# Reviewing a minibinder against an actinomycete response regulatory domain

A helical phenylalanine, with its ring available for packing and its backbone for hydrogen bonding, marked the site on the target, a response regulatory domain-containing protein from Actinomycetes.

Target sequence: MRCLIVDDSAAFRAAATSMLERAGFDVVGIASTEAEALSCAQQLHPDVILLDIDLGAESGFDVAQALHRAGPPEPSVILISTHDEQDFADLIADSPALGFLPKFALSPESILKLVRS

Starting minibinder, 83 residues: SESEFERRLRRLGRKQRALYADDPELLRLLEEQGIDRIFERYRRKYKEERPESEKAIEDLLIEAVLEVNLLVDEVKEKRARRQ

The predicted pose of the binder on its target:
């Protein structure tokens, strides 16, 4: 599974990359901004994008919309956050993203369950 | 005295164990395979790095959680291969 990680924390990107690659995922790229995420998605054609809702000055909800508007091939976007889903319930429901995972539950298994559901 | 980081890390550990409360064999294997060593490593890392912002503290907590989540998946996979 080819993954793109979009998060403005270098520490998180490194830790998530290590976790996913040790489980046999292929982390094909990392990004920290909307512009980088769109460029990486176009160039690398990931299967899954892990997209942090809080990208500092930017919102992952806006990035998810931008990725959706870019059109096919459309990766499976999973929103991630340090907060629980209830904090964003309406925004998640209105998002084109495949789903949401709090970072404390982020794992190879939880990603696969969403993608294969 | 215990730091706020240590309290938050312990709370995360309780949340992690609660996710698997219906699988006591998994919980026992996690204790044997070093879940406490992961938490101890991050307690030490916190003392060494001395993060000053809430974001840096959250990042460190999340790093610990990701390492635990990977351990859980590895233990589950190892158990499945034995059966």
């Amino acid at each position: 599974m080819r993954c793109l990680i979009v998060d403005d924390s270098a520490a998180f990107r490194a830790a998530a990359t290590s976790m996913l690659e040790r489980a046999g995922f292929d982390v094909v790229g990392i990004a920290s901004t909307e512009a980088e995420a769109l460029s990486c998605a176009q160039q690398l054609h990931p299967d899954v994008i892990l997209l942090d809702i809080d990208l500092g000055a930017e919102s992952g909800f806006d990035v998810a919309q931008a990725l959706h508007r870019a059109g096919p091939p459309e990766p499976s976007v999973i929103l991630i956050s340090t907060h629980d889903e209830q904090d964003f319930a309406d925004l998640i429901a209105d998002s084109p993203a495949l789903g949401f995972l709090p970072k404390f539950a982020l794992s190879p298994e939880s990603i696969l369950k969403l993608v294969r559901s | 005295s215990e730091s706020e980081f240590e309290r938050r890390l312990r709370r995360l550990g309780r949340k992690q164990r609660a996710l698997y409360a219906d699988d006591p064999e998994l919980l026992r294997l996690l204790e044997e395979q070093g879940i406490d060593r992961i938490f101890e490593r991050y307690r030490r890392k916190y003392k060494e790095e001395r993060p000053e912002s809430e974001k840096a503290i959250e990042d460190l907590l999340i790093e610990a959680v990701l390492e635990v989540n990977l351990l859980v998946d590895e233990v589950k996979e190892k158990r499945a291969r034995r059966q």

That phenylalanine, target F104, met binder K15 and Q16 from helix 1 and V65 and N69 from helix 4. Helix 4 also covered a hydrophobic patch around target F12 and M19, flanked by polar residues. No affinity was measured here; all structures and outcomes were computed predictions.

## 1. N69F and D73K

Making the helix 4 mutations N69F and D73K sharply decreased predicted affinity. Binder N69 had hydrogen bonded to the backbone of target F104 and L106, and binder D73 to that of target E109. The variant could not be docked reliably. Lysine might have suited the nearby E109 charge, but neither new side chain can accept a hydrogen bond, a plausible cost. The starting sequence remained the working design.

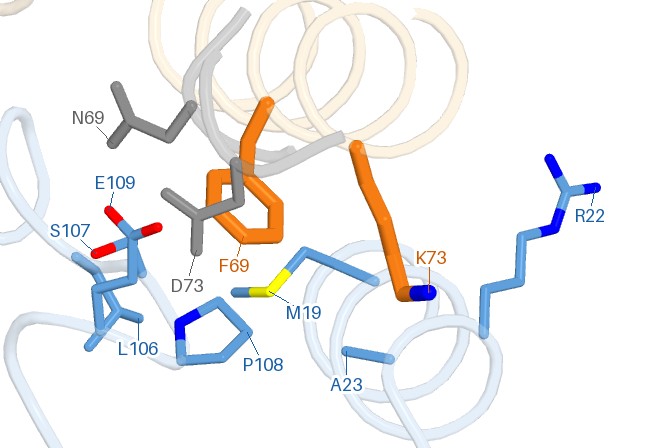
N69F and D73K near target L106, S107 and E109, with old side chains gray, new ones orange and target residues blue. Only one of the repeated predictions is pictured each time, with dashes for its possible hydrogen bonds; the text counts only contacts that most of the models share.

## 2. L66F and E74D

Predicted affinity fell with L66F and E74D in helix 4, and neither was kept. Binder L66 had nestled against target F12, A15, A16, M19 and L106, and phenylalanine reached the same residues. The shorter D74 lost the salt bridge to target R22, and binder D73 lost its backbone hydrogen bond to target E109. Either the bulkier ring or the missing polar contacts could have been responsible.

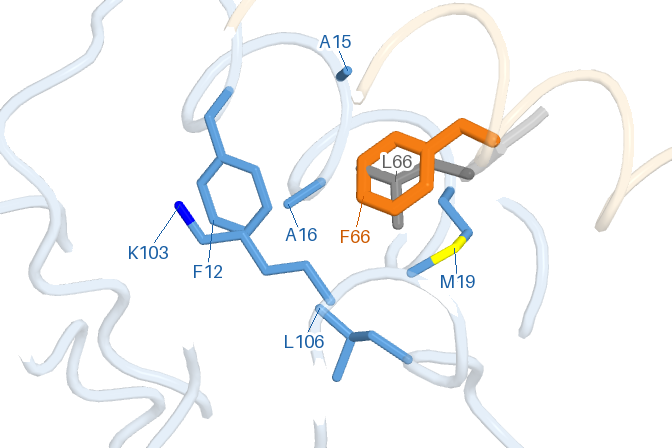
L66F among target F12, A15, A16, M19 and L106.

## 3. E58R

The helix 4 mutation E58R was predicted to diminish binding. Glutamate had only grazed target T82, whereas arginine rested against it and formed a salt bridge with target D54. These apparently favorable contacts did not explain the result, and the binder retained E58.

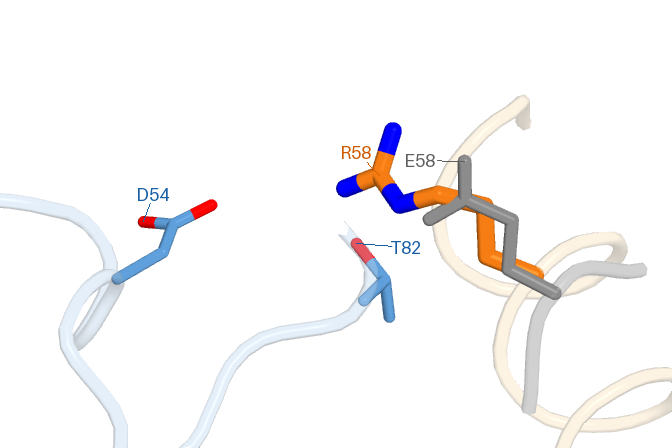
E58R beside target D54 and T82.

## 4. K15F and L66V

K15F in helix 1 and L66V in helix 4 were together predicted to be strongly deleterious. Binder K15 had lain against target F104 and binder L66 in the hydrophobic patch, but the variant had no dependable binding mode. Short, branched valine may have underfilled the patch, although its effect could not be separated from that of K15F. Both were discarded.

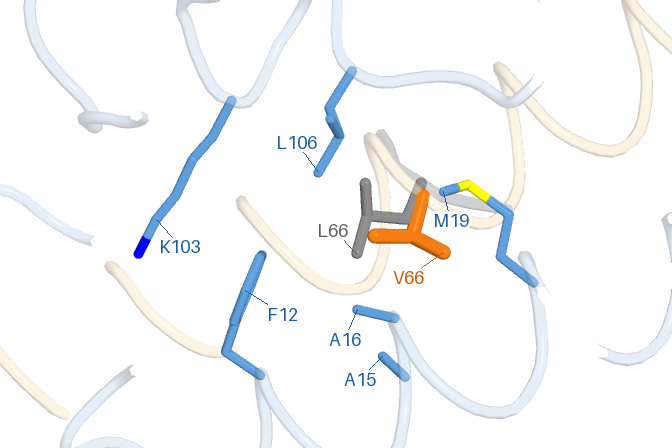
L66V, with the variant overlaid on the earlier pose, near target F12, M19 and L106.

## 5. F39Y and V65I

Combining F39Y in helix 3 with V65I in helix 4 was predicted to be neutral. Neither aromatic residue at binder position 39 engaged the target consistently, and isoleucine packed against target F104 as valine had. The conservative chemistry fitted the outcome, and the working design stayed unchanged.

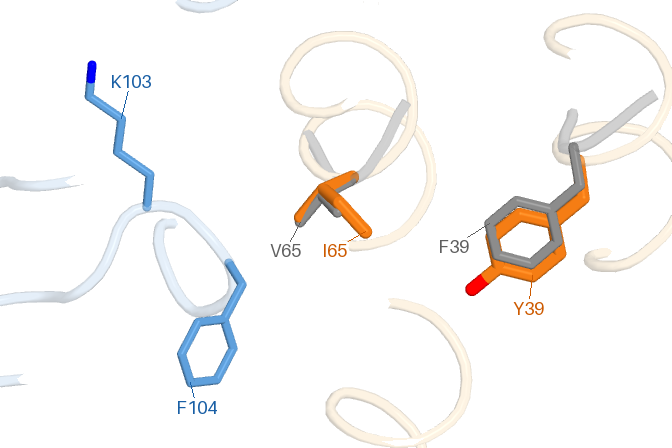
V65I and F39Y, shown with target K103 and F104.

## 6. E63L and L66Y

With E63L and L66Y in helix 4, predicted affinity fell steeply. Binder E63 had skimmed target A11 and A15, beside the patch occupied by binder L66. No convincing complex emerged afterward, and the pair was dropped. Burying a large ring and its hydroxyl in a nonpolar site was a likely penalty, though E63L may have contributed.

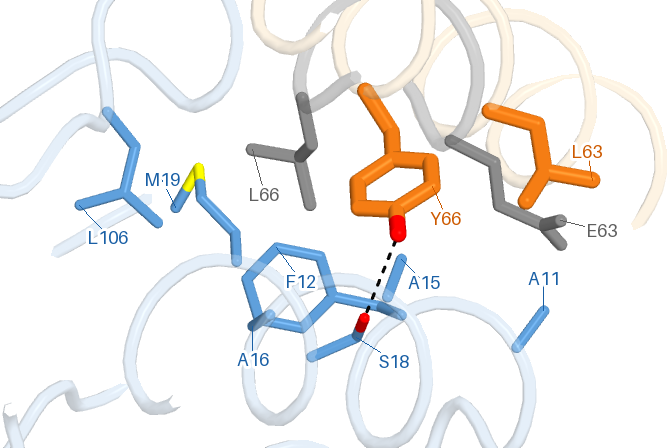
L66Y and E63L near target A11, F12, A15 and M19.

## 7. K15S and E58D

Predicted affinity decreased after K15S in helix 1 and E58D in helix 4. Both side chains became shorter, apparently losing reach: serine gave up lysine's packing against target F104, and aspartate lost the faint contact with target T82. Binder I62 picked up contact with target F104, which evidently did not compensate. Neither mutation was carried forward.

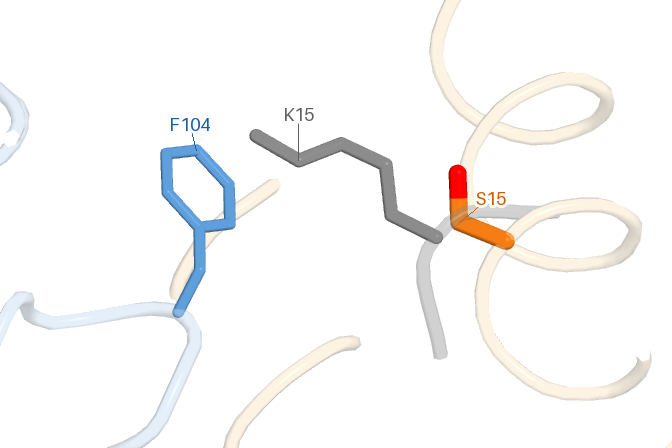
K15S beside target F104.

## 8. R44Q and I62L

R44Q in helix 3 and I62L in helix 4 were predicted to boost binding, and both entered the working design. Position 44 had no lasting target contact before or after. Leucine kept isoleucine's packing against target F12 and K103 but left T82. Meanwhile, binder E63 settled against target A15, and binder K15 left target F104. Leucine's different branching and greater helix preference may have seated helix 4 better, but this step isolated neither mutation.

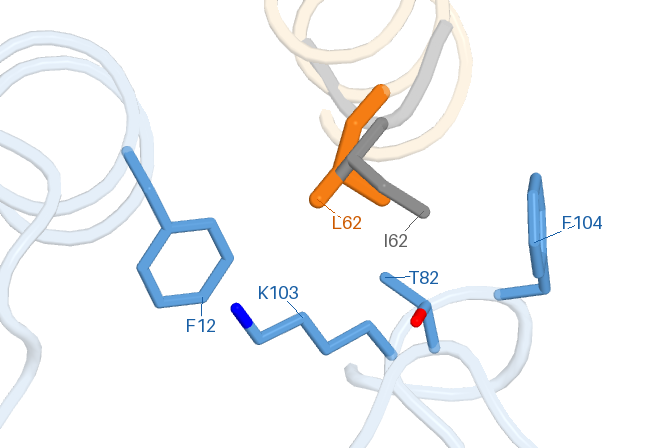
I62L among target F12, T82, K103 and F104.

## 9. L66F

On its own, L66F caused a large decrease in predicted affinity and was rejected. The ring touched the same hydrophobic patch as leucine, but contacts elsewhere shifted. Binder E63 left target A15, while binder K15 gained target D84 and F104, and binder L19 gained target A105. The extra bulk may have tilted helix 4, suggesting that fit mattered more here than hydrophobic area.

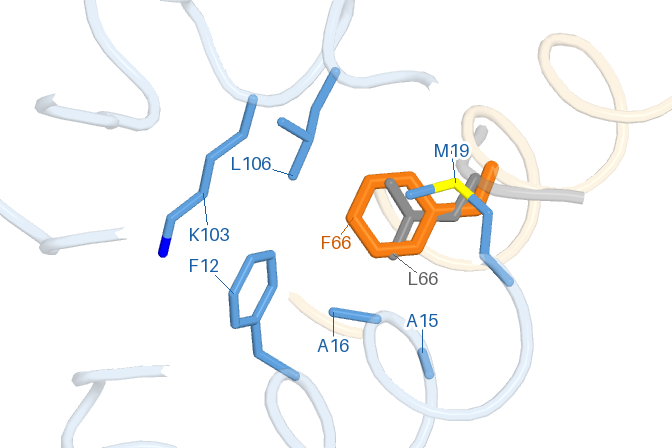
L66F against target F12, A15, A16, M19 and L106.

## 10. E67K and N69I

The helix 4 pair E67K and N69I was predicted to diminish binding greatly and was set aside. Binder E67 had formed a salt bridge with target R22, and binder N69 had bonded to the backbone of target F104 and L106. The variant's placement was uncertain. Lysine would bring a like charge toward R22, and isoleucine cannot make side-chain hydrogen bonds, so either could have hurt.

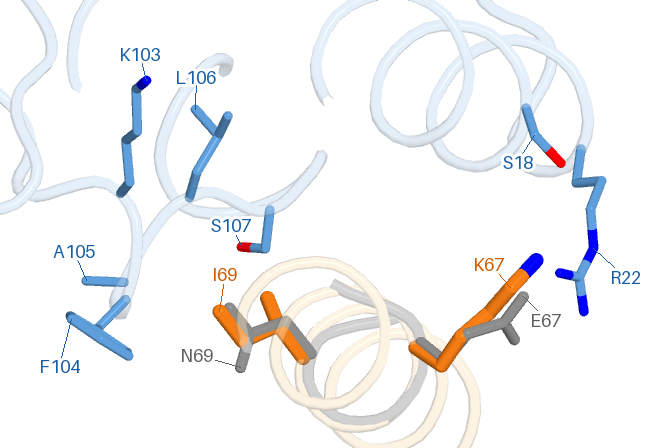
N69I and E67K, with the variant overlaid on the earlier pose, near target R22, F104 and L106.

## 11. L62E

Predicted affinity fell sharply with L62E in helix 4, so leucine stayed. Glutamate formed a salt bridge with target K103 and a hydrogen bond with T82, but abandoned F12 and approached the target's acidic D7 and D52. Binder D59 also lost its hydrogen bond to target S9. Repulsion and lost nonpolar packing probably outweighed the new contacts, including those gained by helix 1.

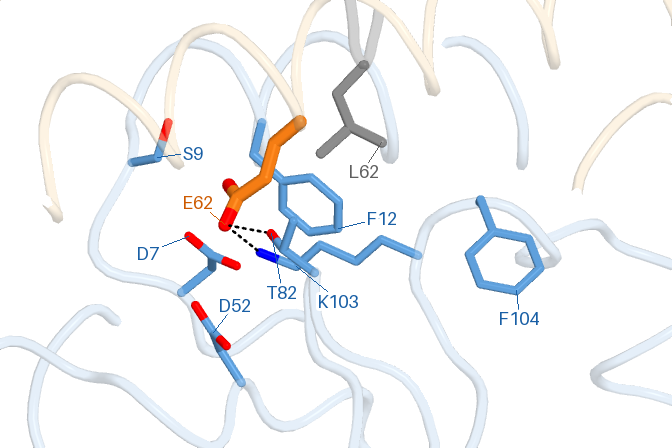
L62E amid target D7, F12, D52, T82 and K103.

## 12. R8V and L27V

Predicted affinity rose with R8V in helix 1 and L27V in helix 2, and both were adopted. Neither position held a stable target contact before or after. Elsewhere, binder K15 regained target F104 and binder L19 packed against target F104 and A105, while binder L62 lost target F12. An indirect adjustment of helix 1 was possible, but neither mutation could be credited individually.

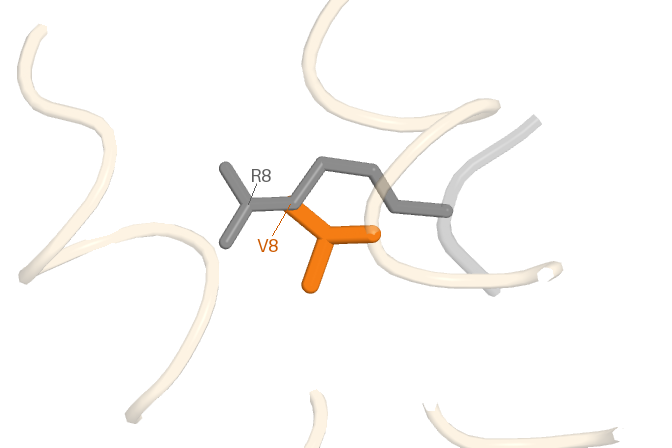
R8V, with the old binder overlaid on the new pose and no target residue close enough to draw.

## 13. L19E and E67K

L19E in helix 1 with E67K in helix 4 was predicted to be deleterious, and the pair was not retained. Glutamate lost leucine's packing against target F104 and A105, a nonpolar surface poorly suited to a carboxylate. Position 67 merely traded a glancing contact with target R22 for one with S18. Binder D73 also lost its hydrogen bond to target S107. The contacts suggested a role for L19E without establishing it.

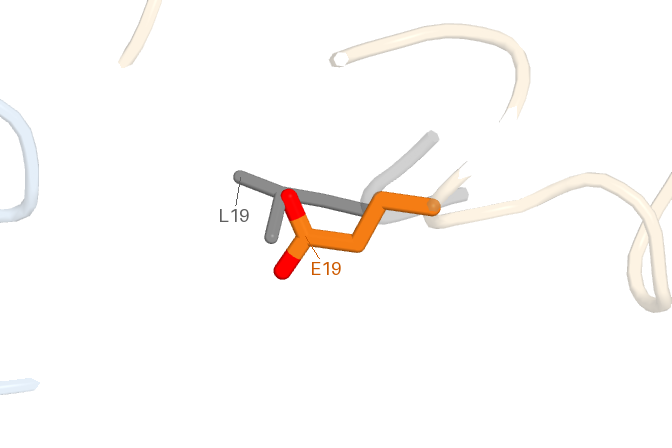
L19E, with the old binder overlaid on the new pose and no target residue within drawing range.

## 14. E52K

The loop mutation E52K decreased predicted affinity and was discarded. Neither side chain contacted the target persistently. Farther away, binder L70 lost packing against target P108, and binder K76 no longer sat near the like charge of target K113. The contacts offered no direct explanation.

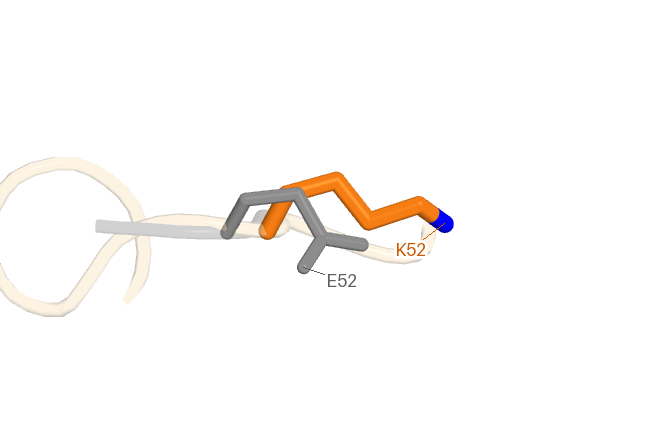
E52K, with no target residue near enough to show.

## 15. F39Y and E40D

Predicted affinity was essentially unchanged by F39Y and E40D in helix 3. Both positions stayed off the interface, consistent with the outcome, although binder N69 lost its packing against target L106. The working design kept F39 and E40.

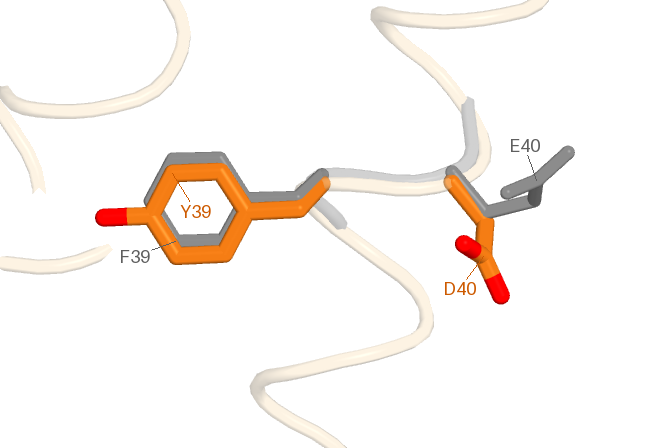
F39Y and E40D, with no target residue within drawing range.

## 16. V65I

Alone, V65I in helix 4 was predicted to be beneficial and joined the working design. Both side chains packed against target F104, and isoleucine's extra carbon may have covered the ring better, even as binder N69 lost packing against target L106. The mutation had been part of a neutral pair in step 5, so its benefit may have depended on the intervening changes or been masked by F39Y.

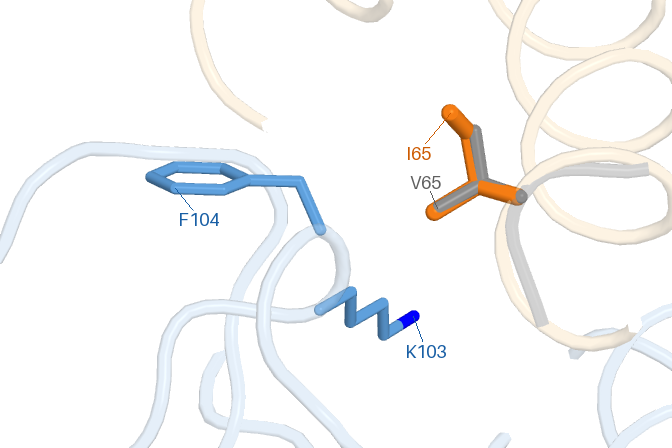
V65I beside target K103 and F104.

## 17. R11E and K55R

R11E in helix 1 plus K55R in helix 4 produced a steep fall in predicted affinity, and both were dropped. Arginine at position 55 turned a marginal contact with target D8 into a salt bridge. Position 11 had no sustained target contact in either form, yet binder K15 lost its salt bridge to target D84. A glutamate one helical turn away may have diverted K15.

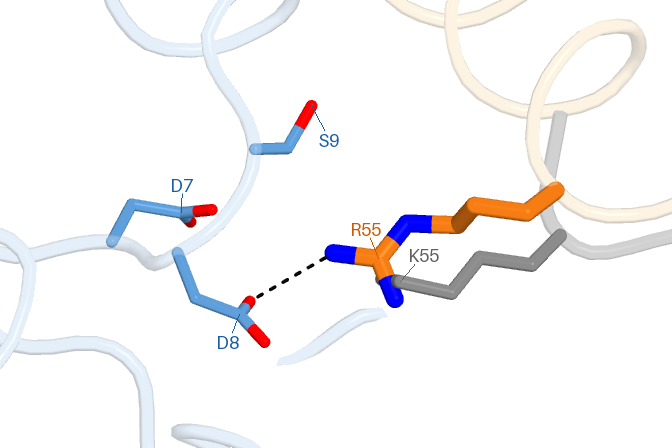
K55R near target D7, D8 and S9.

## 18. K55R

By itself, K55R was predicted to be neutral and was not adopted. Arginine again bridged to target D8, which lysine had only brushed, perhaps gaining little because water competes for such charges. This implicated R11E, alone or in combination, in the previous step's loss.

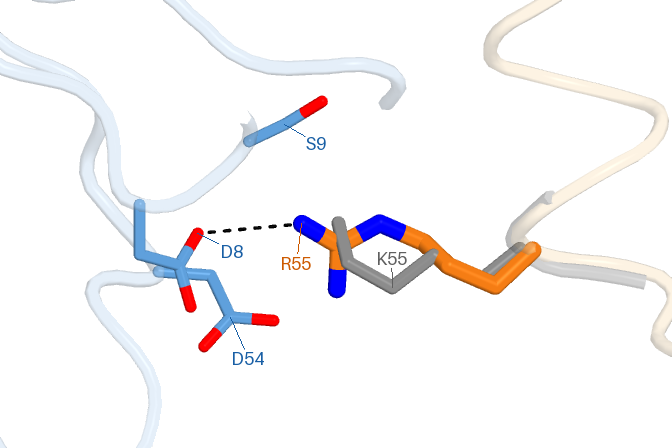
K55R near target D8, S9 and D54.

## The final design

The best design came from step 16 and carried R8V, L27V, R44Q, I62L and V65I. Its predicted affinity was far above that of the start, and its interface was modelled with confidence.

Final sequence: SESEFERVLRRLGRKQRALYADDPELVRLLEEQGIDRIFERYRQKYKEERPESEKAIEDLLLEAILEVNLLVDEVKEKRARRQ

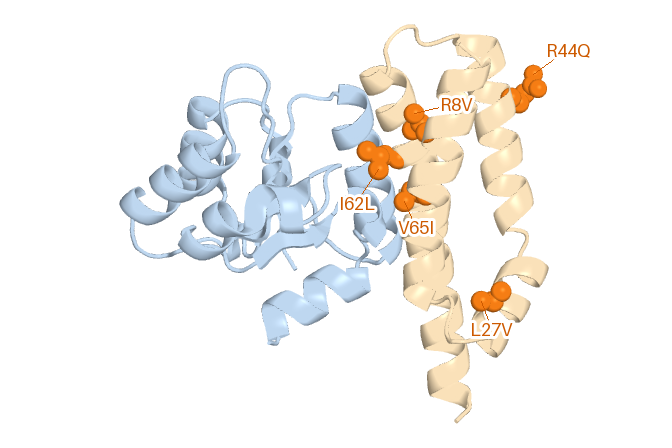
The final complex, with the target pale blue, the binder pale orange and side chains that differ from the start as orange spheres.

## What this target wanted

The predictions favored aliphatic side chains along binder helix 4: L62 against target F12 and K103, I65 against target F104, and L66 in the patch around target M19. Binder L70, never varied, extended that face to target P108. From helix 1, binder L19 covered target F104 and A105, while binder K15 lay against F104 and paired with target D84.

Polar anchors accompanied this core. Binder N69 bonded to the backbone of target F104 and L106, and binder D73 to target S107 and the E109 backbone. Variants replacing either fared far worse, though each carried a second mutation. Binder D59 and K76, also unvaried, engaged target S9 and E109 respectively.

The predictions argued against aromatic bulk at binder position 66, an acid at 62, arginine at 58 and lysine at 52. Paired mutations cast more tentative doubt on valine at 66, acids at 11 or 19, lysine at 67 and replacing K15. New salt bridges at positions 55, 58 and 62 never raised predicted affinity, and the favored designs combined well-fitted aliphatic packing with intact hydrogen bonds to the target backbone.